The site on penicillin-binding protein activator LpoB from Xenorhabdus nematophila poses a mixed chemical problem. Leucines and isoleucines lie among charged side chains and exposed loop backbone, so a binder has to cover greasy surface without leaving polar groups buried and unpaired. The binder here is a 64-residue miniprotein with two helices. All structures and binding effects below are predicted by computation, and none has been measured.

Target sequence: CVLPEATQQPAPVTPVEPKEKQETTPIEPSEKVLQPPKIQSINWNGIVQPLIEEMAKAHGVETGKVLLVDSVKNNTNGSLRTLKATEAIIDAISNKHIFQIVSRSQIHLARQALGLSTEDSLGLRSKSIGLARYLSADYVLYSVVSSNKGQRDLEMQLMLVKTGEILWSGHRDIN

Starting binder: SEDARRRRRFRRNLRLSEEMIRQLERHLEENKRAGRMTEENIRFLEELIRPLKAFRDRVRAALA

A model of the two together, with the target as the first chain:
């Protein structure tokens, strides 16, 4: 009886050397050839600086108080990188030393704690003031980019968390 | 005029207050009915809504 070999071992394995990750490739020097593609960059710093200057002068603004800067909302039909707008707003406010600004990680954790990311029965403004109240902010800055007849506009509203009052509102064309 | 600007600000604040109150009360009612809300969250929303209503009422009085 010459039945098959009793060896039931898996087939021999030739080690396959995985390709080495390209972590060893140095980053190219960036100073003179690193130009981004022809994406139209929005000068967010130039747009937000005058708005923040107006806001700082508004009646009812107290220095040293806590501000929640909510992420800029994109209410246009197009793709818009509003993260850079949010960062520019935070930078402009920080440079004027008007407020203590709630961290983005605290905002993220608060959204999870309040269930705001999964229950969409609330409008965005109501979510913002709820987040600001939860985090004990004194003010919330609510910002929206909208489009009207091809013109894009950034509107900002500073709200007093205690009452929901809009203390200041401003807007500026993006284009 | 300055008075006209002030009344426009008050009207805008009133509209937004009323909208936020409606949204928050609907949210509270729907989630309470569905059993999706703890007593702590109910209390939080009630304490959020109460001063919004007080402000709404002050603005209504100022515009009357």
């Amino acid at each position: 009886c010459v039945l098959p070999e009793a060896t039931q071992q898996p087939a021999p394995v030739t080690p396959v050397e995985p390709k080495e990750k390209q972590e060893t490739t140095p980053i190219e020097p960036s100073e003179k050839v690193l130009q981004p593609p022809k994406i139209q960059s929005i000068n967010w710093n130039g747009i937000v600086q005058p708005l923040i200057e107006e806001m700082a002068k508004a009646h009812g603004v107290e220095t040293g108080k806590v501000l929640l800067v909510d992420s800029v909302k994109n209410n246009t039909n197009g793709s818009l990188r509003t993260l850079k707008a949010t960062e520019a707003i935070i930078d402009a406010i920080s440079n004027k030393h008007i407020f203590q600004i709630v961290s983005r990680s605290q905002i993220h954790l608060a959204r999870q704690a309040l269930g705001l990311s999964t229950e969409d029965s609330l409008g965005l403004r109501s979510k913002s003031i709820g987040l600001a109240r939860y985090l004990s902010a004194d003010y919330v800055l609510y910002s929206v980019v909208s489009s009207n007849k091809g013109q894009r506009d950034l509107e900002m509203q500073l709200m007093l968390v205690k009452t929901g009052e809009i203390l200041w509102s401003g807007h500026r064309d993006i284009n | 005029s300055e008075d006209a600007r002030r009344r426009r600000r008050f009207r805008r604040n009133l509209r937004l207050s009323e909208e936020m109150i409606r949204q928050l009360e609907r949210h509270l009612e729907e989630n309470k009915r569905a059993g999706r809300m703890t007593e702590e969250n109910i209390r939080f929303l009630e304490e959020l809504i109460r001063p919004l209503k007080a402000f709404r009422d002050r603005v209504r009085a100022a515009l009357a």

Each design applies swaps to the template, the best binder so far, and is compared with it. Residues numbered above 64 belong to the target, and lower numbers are the binder's unless marked otherwise.

## Design 1

Q23→H and H27→F both sit in helix 1. Q23 hydrogen-bonds to the target's S126 and G123 backbone, while H27 lies against E119 and L122 and hydrogen-bonds to S121.

The pair is predicted to bind far worse, with no reliable placement on the target. Disrupted hydrogen bonding is a plausible cause, though neither swap is tested alone.

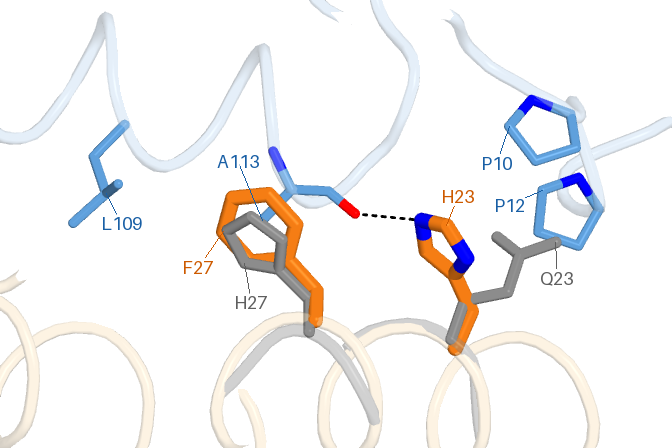
Q23→H and H27→F near target P10, P12, L109 and A113, with the old binder overlaid on the new pose, old side chains gray, new ones orange and target residues blue. Throughout, dashed lines are the polar contacts of just the one model drawn; some don't hold up in repeat predictions, and the text doesn't count them.

## Design 2

R36→A changes a loop residue with no lasting target contact. L52→Y, in helix 2, replaces a leucine that grazes I129, T163 and G164.

These swaps are expected to hurt badly, and no convincing complex forms. Tyrosine may be too large for this spot, or R36 may matter to the binder's own fold.

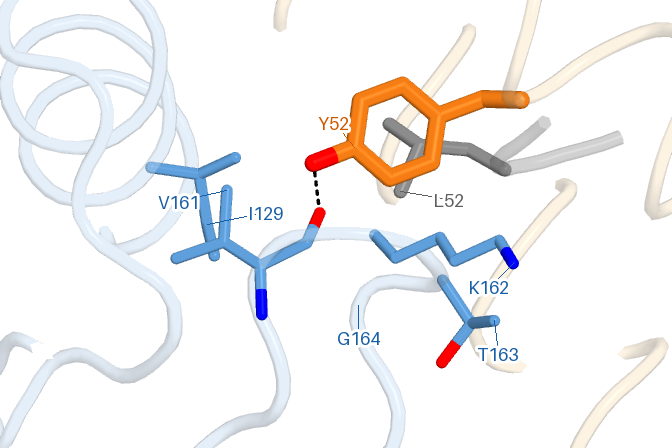
L52→Y beside target I129 and the stretch from V161 to G164.

## Design 3

L16→W alters a helix 1 residue resting on R125 and I166. F55→S replaces the helix 2 ring that covers T163 and E165.

The result is predicted to be strongly deleterious, leaving the binding mode uncertain. Tryptophan could crowd one contact while serine leaves the other bare.

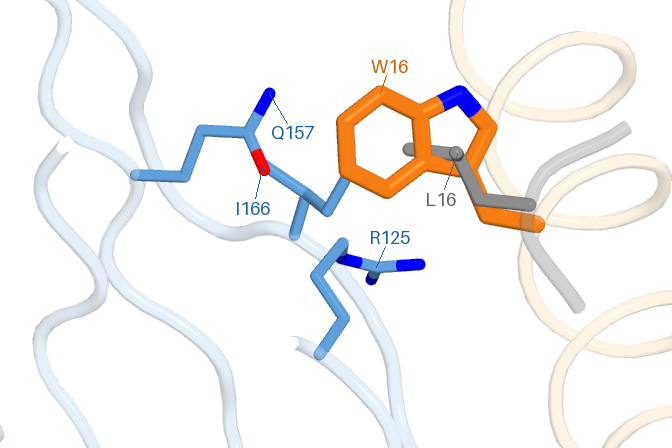
L16→W with target R125, Q157 and I166.

## Design 4

L16→Y and F55→N vary the same two residues, the leucine against R125 and I166 and the phenylalanine against T163 and E165.

Predicted binding is far worse. Y16 keeps both neighbors, and N55 touches T163 and hydrogen-bonds to its backbone. Binder R58 gains a salt bridge to E165, but the hydrogen bonds from R12 to S169 and from Q23 to G123 disappear. The new polar contacts apparently cannot make up for a missing ring, a displaced helix 1, or both.

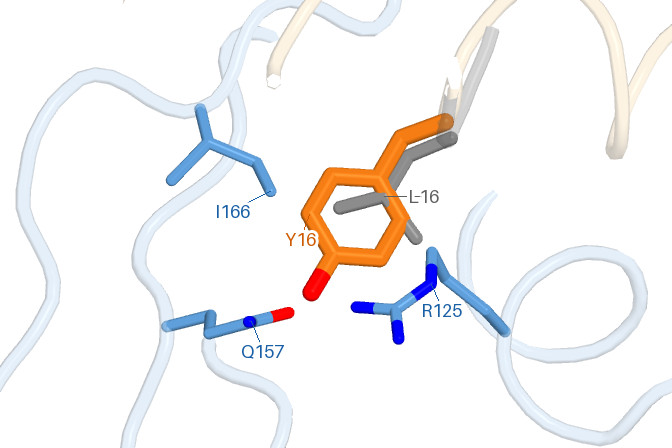
L16→Y next to target R125, Q157 and I166.

## Design 5

Q23→D changes the hydrogen-bond partner of S126 and the G123 backbone. N41→Q lengthens a helix 2 residue that has no regular contact with the target.

This design is predicted to bind better and becomes the template. D23 keeps both hydrogen bonds and also lies against L122, Q41 brushes A113 and L114, and L48 now reaches I129. A short carboxylate is a good acceptor for backbone amides and serine hydroxyls, which may explain the gain, although Q41 could share the credit.

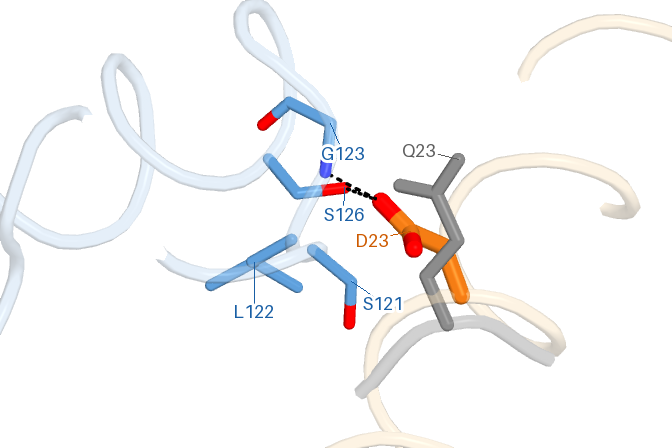
Q23→D among target S121, L122, G123 and S126.

## Design 6

D3→A and R9→Y fall early in helix 1, where neither old residue holds a consistent target contact.

The combination is expected to help, and both swaps carry forward. A3 stays clear of the target, but Y9 lies against E165 and hydrogen-bonds to it and to the I166 backbone. Tyrosine is the likelier contributor, since its ring and hydroxyl extend the interface along this loop.

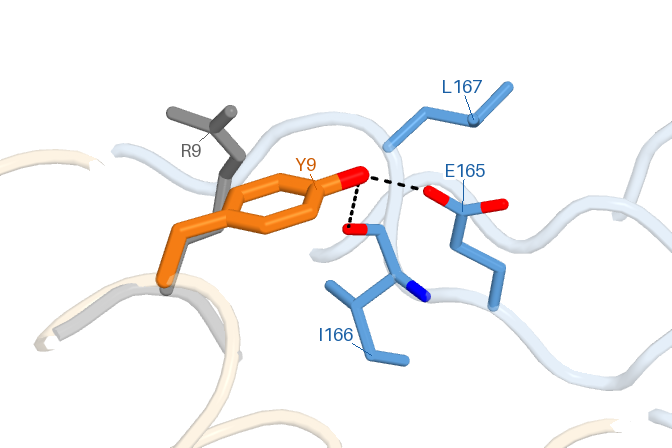
R9→Y with target E165, I166 and L167.

## Design 7

M20→G and D23→L change the middle of helix 1. M20 nestles against R125, S126 and I129, while D23 touches L122 and hydrogen-bonds to G123 and S126.

A large loss in binding is predicted, with no dependable pose. Glycine removes the packing side chain and tends to destabilize helices, and a leucine side chain cannot hydrogen-bond. Either could be responsible.

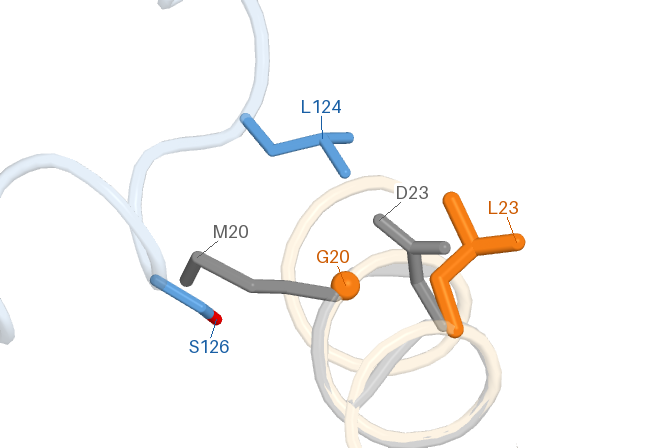
M20→G and D23→L near target L124 and S126, with the old binder overlaid on the new pose.

## Design 8

L24→Q replaces a helix 1 leucine touching L122 and S126. L48→W replaces a helix 2 leucine touching I129 and R133.

Together they are predicted to be strongly deleterious. Q24 keeps the same neighbors, while W48 trades I129 for G130. Farther away, Y9 loses its bond to the I166 backbone, F44 leaves L114, and binder E30 comes close to the similarly charged D120. Such scattered changes suggest that the whole binder sits less comfortably.

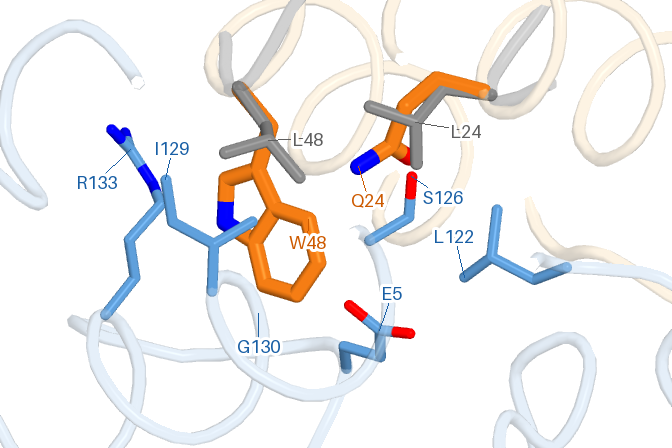
L48→W and L24→Q near target L122, S126, I129, G130 and R133, with the old binder overlaid on the new pose.

## Design 9

R11→Q and L16→V in helix 1 come with E40→F and L45→F in helix 2. Of the old residues, only L16 has a steady contact, with I166.

The set is expected to help slightly, and all four enter the template. V16 touches both R125 and I166, F40 rests on Y134, F45 skims L114 and L116, and Q11 stays off the target. R12, M20 and D23 add packing against I166, M159 and S126, respectively. Several small hydrophobic gains probably add up.

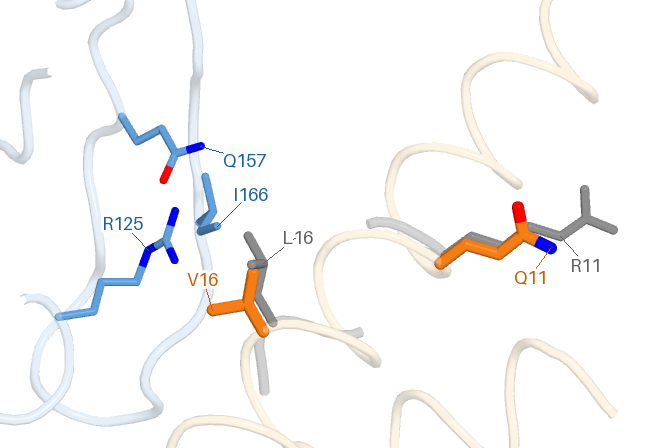
L16→V and R11→Q, shown with target R125, Q157 and I166.

## Design 10

The swaps are R26→E, F45→V, L48→F and R60→Y. R26 just reaches S121, F45 skims L114 and L116, L48 sits on I129 and R133, and R60 has no stable contact.

This design is predicted to bind worse. F48 keeps leucine's partners and adds G130, but E26, V45 and Y60 make no lasting contact. D23 loses its packing on S126, and L52 leaves T163. The ring at 48 may nudge the helices out of place, though losing F45 or R26 could also matter.

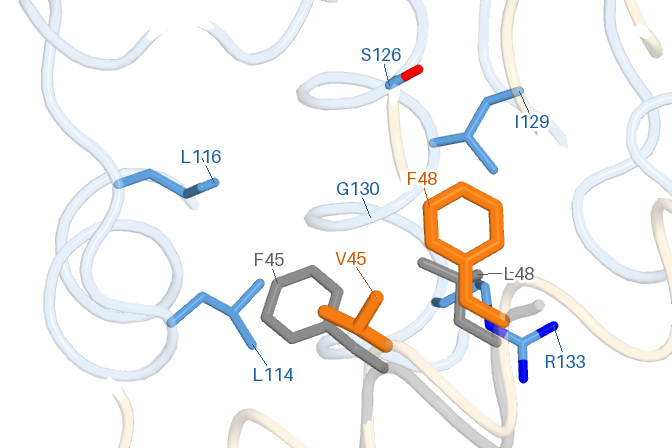
L48→F and F45→V with target L114, L116, I129, G130 and R133.

## Design 11

M20→L and L48→M exchange two hydrophobic side chains. M20 contacts R125, I129 and M159, and L48 contacts I129 and R133.

The exchange is predicted to be neutral, so the template stays. L20 lies on R125 and S126, while M48 keeps both old partners and adds G130. Both positions seem to accept a nonpolar chain of similar size.

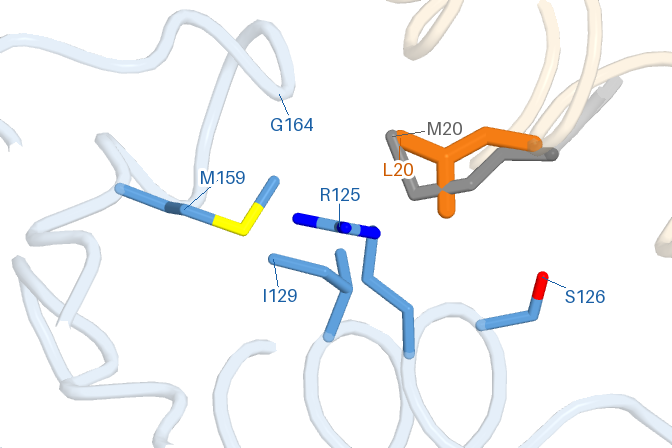
M20→L among target R125, S126, I129, M159 and G164.

## Design 12

F40→M and L52→Q are both in helix 2, where F40 rests on Y134 and L52 on T163.

Little change in binding is expected, and neither swap is kept. M40 only brushes A113, Q52 grazes I129, T163 and G164, and L48 loses I129. The thinner contacts do not explain the even result, unless the lost packing contributes little.

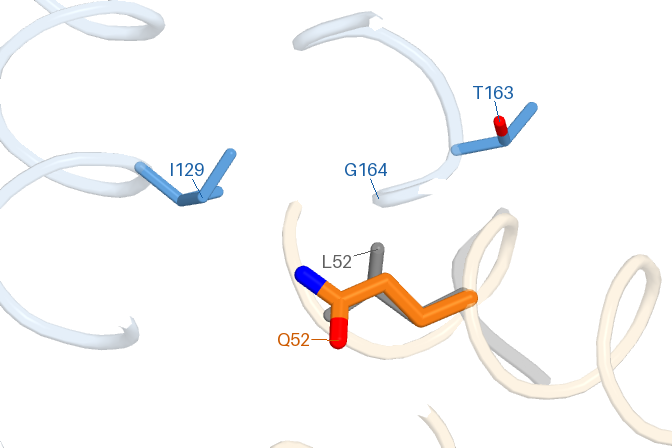
L52→Q beside target I129, T163 and G164.

## Design 13

Y9→H, N13→K, D23→Q and Q41→M all replace hydrogen-bonding residues. Y9 pairs with E165, N13 with the I166 backbone, D23 with G123 and S126, and Q41 with the A113 backbone while touching L114.

The group is expected to hurt. K13 forms a salt bridge with E165 and Q23 keeps both hydrogen bonds, but H9 loses contact and M41 only skims A113, L114 and G115. An added charge pair seems a poor trade for the hydrogen bonds given up, particularly those to backbone.

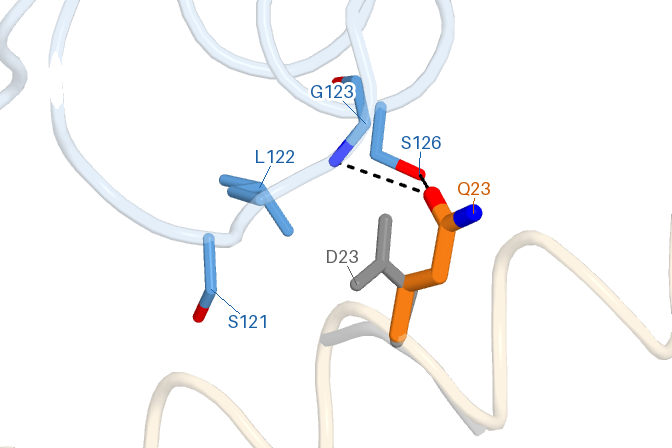
D23→Q with target S121, L122, G123 and S126.

## Design 14

E30→H alters a residue just within reach of S121, while F44→D, L48→K and F55→S run along helix 2. F44 fits among L114, G130, R133 and Y134, L48 lies on I129 and R133, and F55 covers T163 and E165.

Binding is predicted to be far worse, and no credible pose emerges. The likely cause is that charged and polar groups replace much of this helix's hydrophobic face, and they are costly to bury.

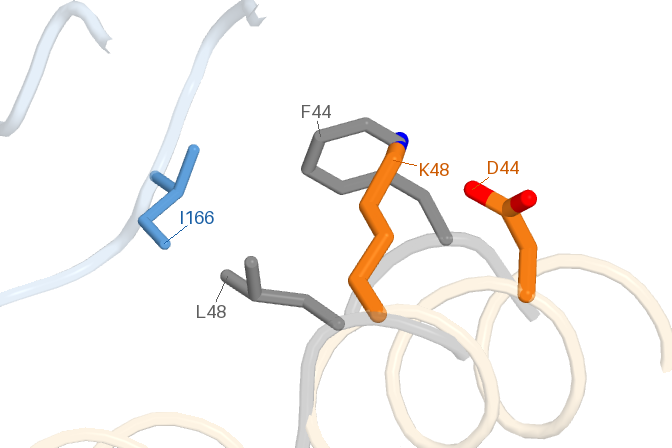
F44→D and L48→K with target I166, the old binder overlaid on the new pose.

## Design 15

Q41→F replaces the glutamine that hydrogen-bonds to the A113 backbone and touches L114. L48→W replaces the leucine on I129 and R133.

The pair is predicted to be slightly deleterious. F41 contacts the target's Q9, P10, L114 and Y134, and W48 spreads over S126, I129, G130 and R133. However, R12 loses its salt bridge to E155 and M20 leaves M159. The added bulk may buy local contact at the expense of fit elsewhere. Since W48 also appears in design 8, the much larger loss there may owe something to L24→Q, though the templates differ.

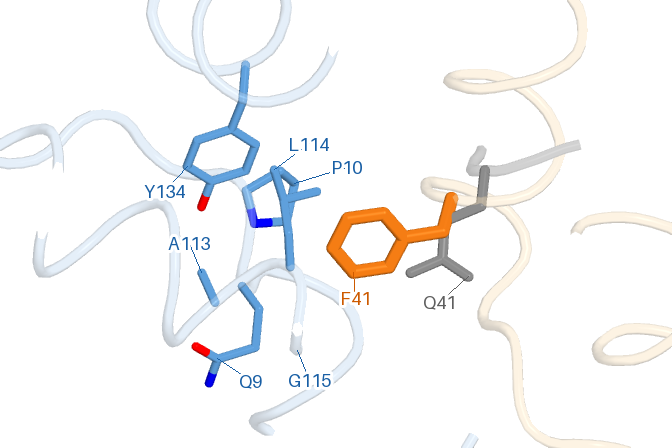
Q41→F near target Q9, P10, A113, L114 and Y134.

## Design 16

H27→Y in helix 1 accompanies P51→V, D57→A and A62→E in helix 2. H27 touches L122, P51 grazes R133, K162 and T163, and the other two have no steady contact.

Predicted binding is about the same, and the template is unchanged. Y27 lies on D120 and L122, V51 meets T163, and binder E47 gains a salt bridge to R133. Packing lost by D23, L48 and L52 may cancel these gains.

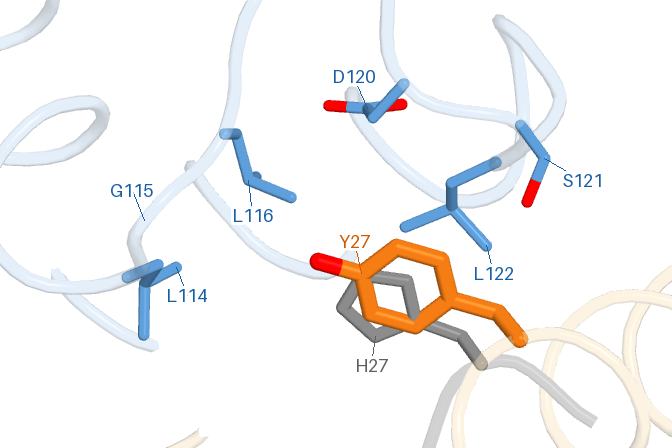
H27→Y near target L116, D120, S121 and L122.

## The overall result

The best binder is design 9, which is predicted to bind far better than the start. It carries D3→A, R9→Y, R11→Q, L16→V, Q23→D, E40→F, N41→Q and L45→F, and its modelled interface is a confident one.

Final binder: SEAARRRRYFQRNLRVSEEMIRDLERHLEENKRAGRMTEFQIRFFEELIRPLKAFRDRVRAALA

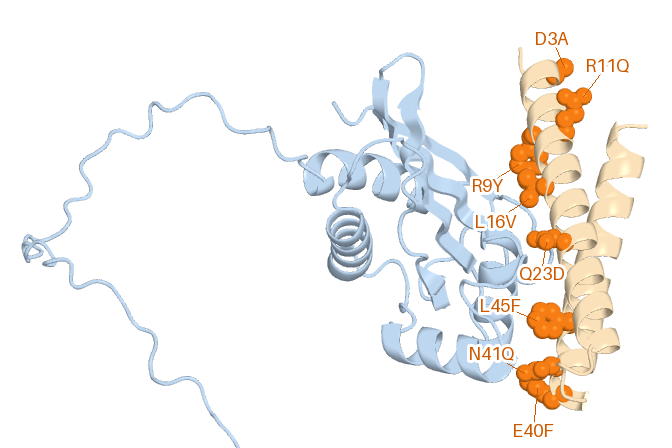
The whole final complex, with the target pale blue, the binder pale orange and side chains that differ from the start as orange spheres.

## What this target wants

On helix 1, the predictions favor hydrogen-bonding groups around a compact nonpolar center. Y9, R12 and N13 engage target E165, E155, S169 and the I166 backbone, while a short acceptor, D23, meets S126 and the G123 backbone. The packing comes from valine or leucine at 16, methionine or leucine at 20, and leucine at 24.

On helix 2, they favor phenylalanines at 44 and 55, leucine or methionine at 48, and a glutamine at 41 that reaches the A113 backbone. Positions 27, 40, 51 and 52 allow some variation.

Because swaps always come in groups, the cautions are inferences. The predictions argue against large rings at 16, 48 or 52, glycine at 20, histidine or leucine at 23, and polar or charged replacements at 24, 44, 48 and 55.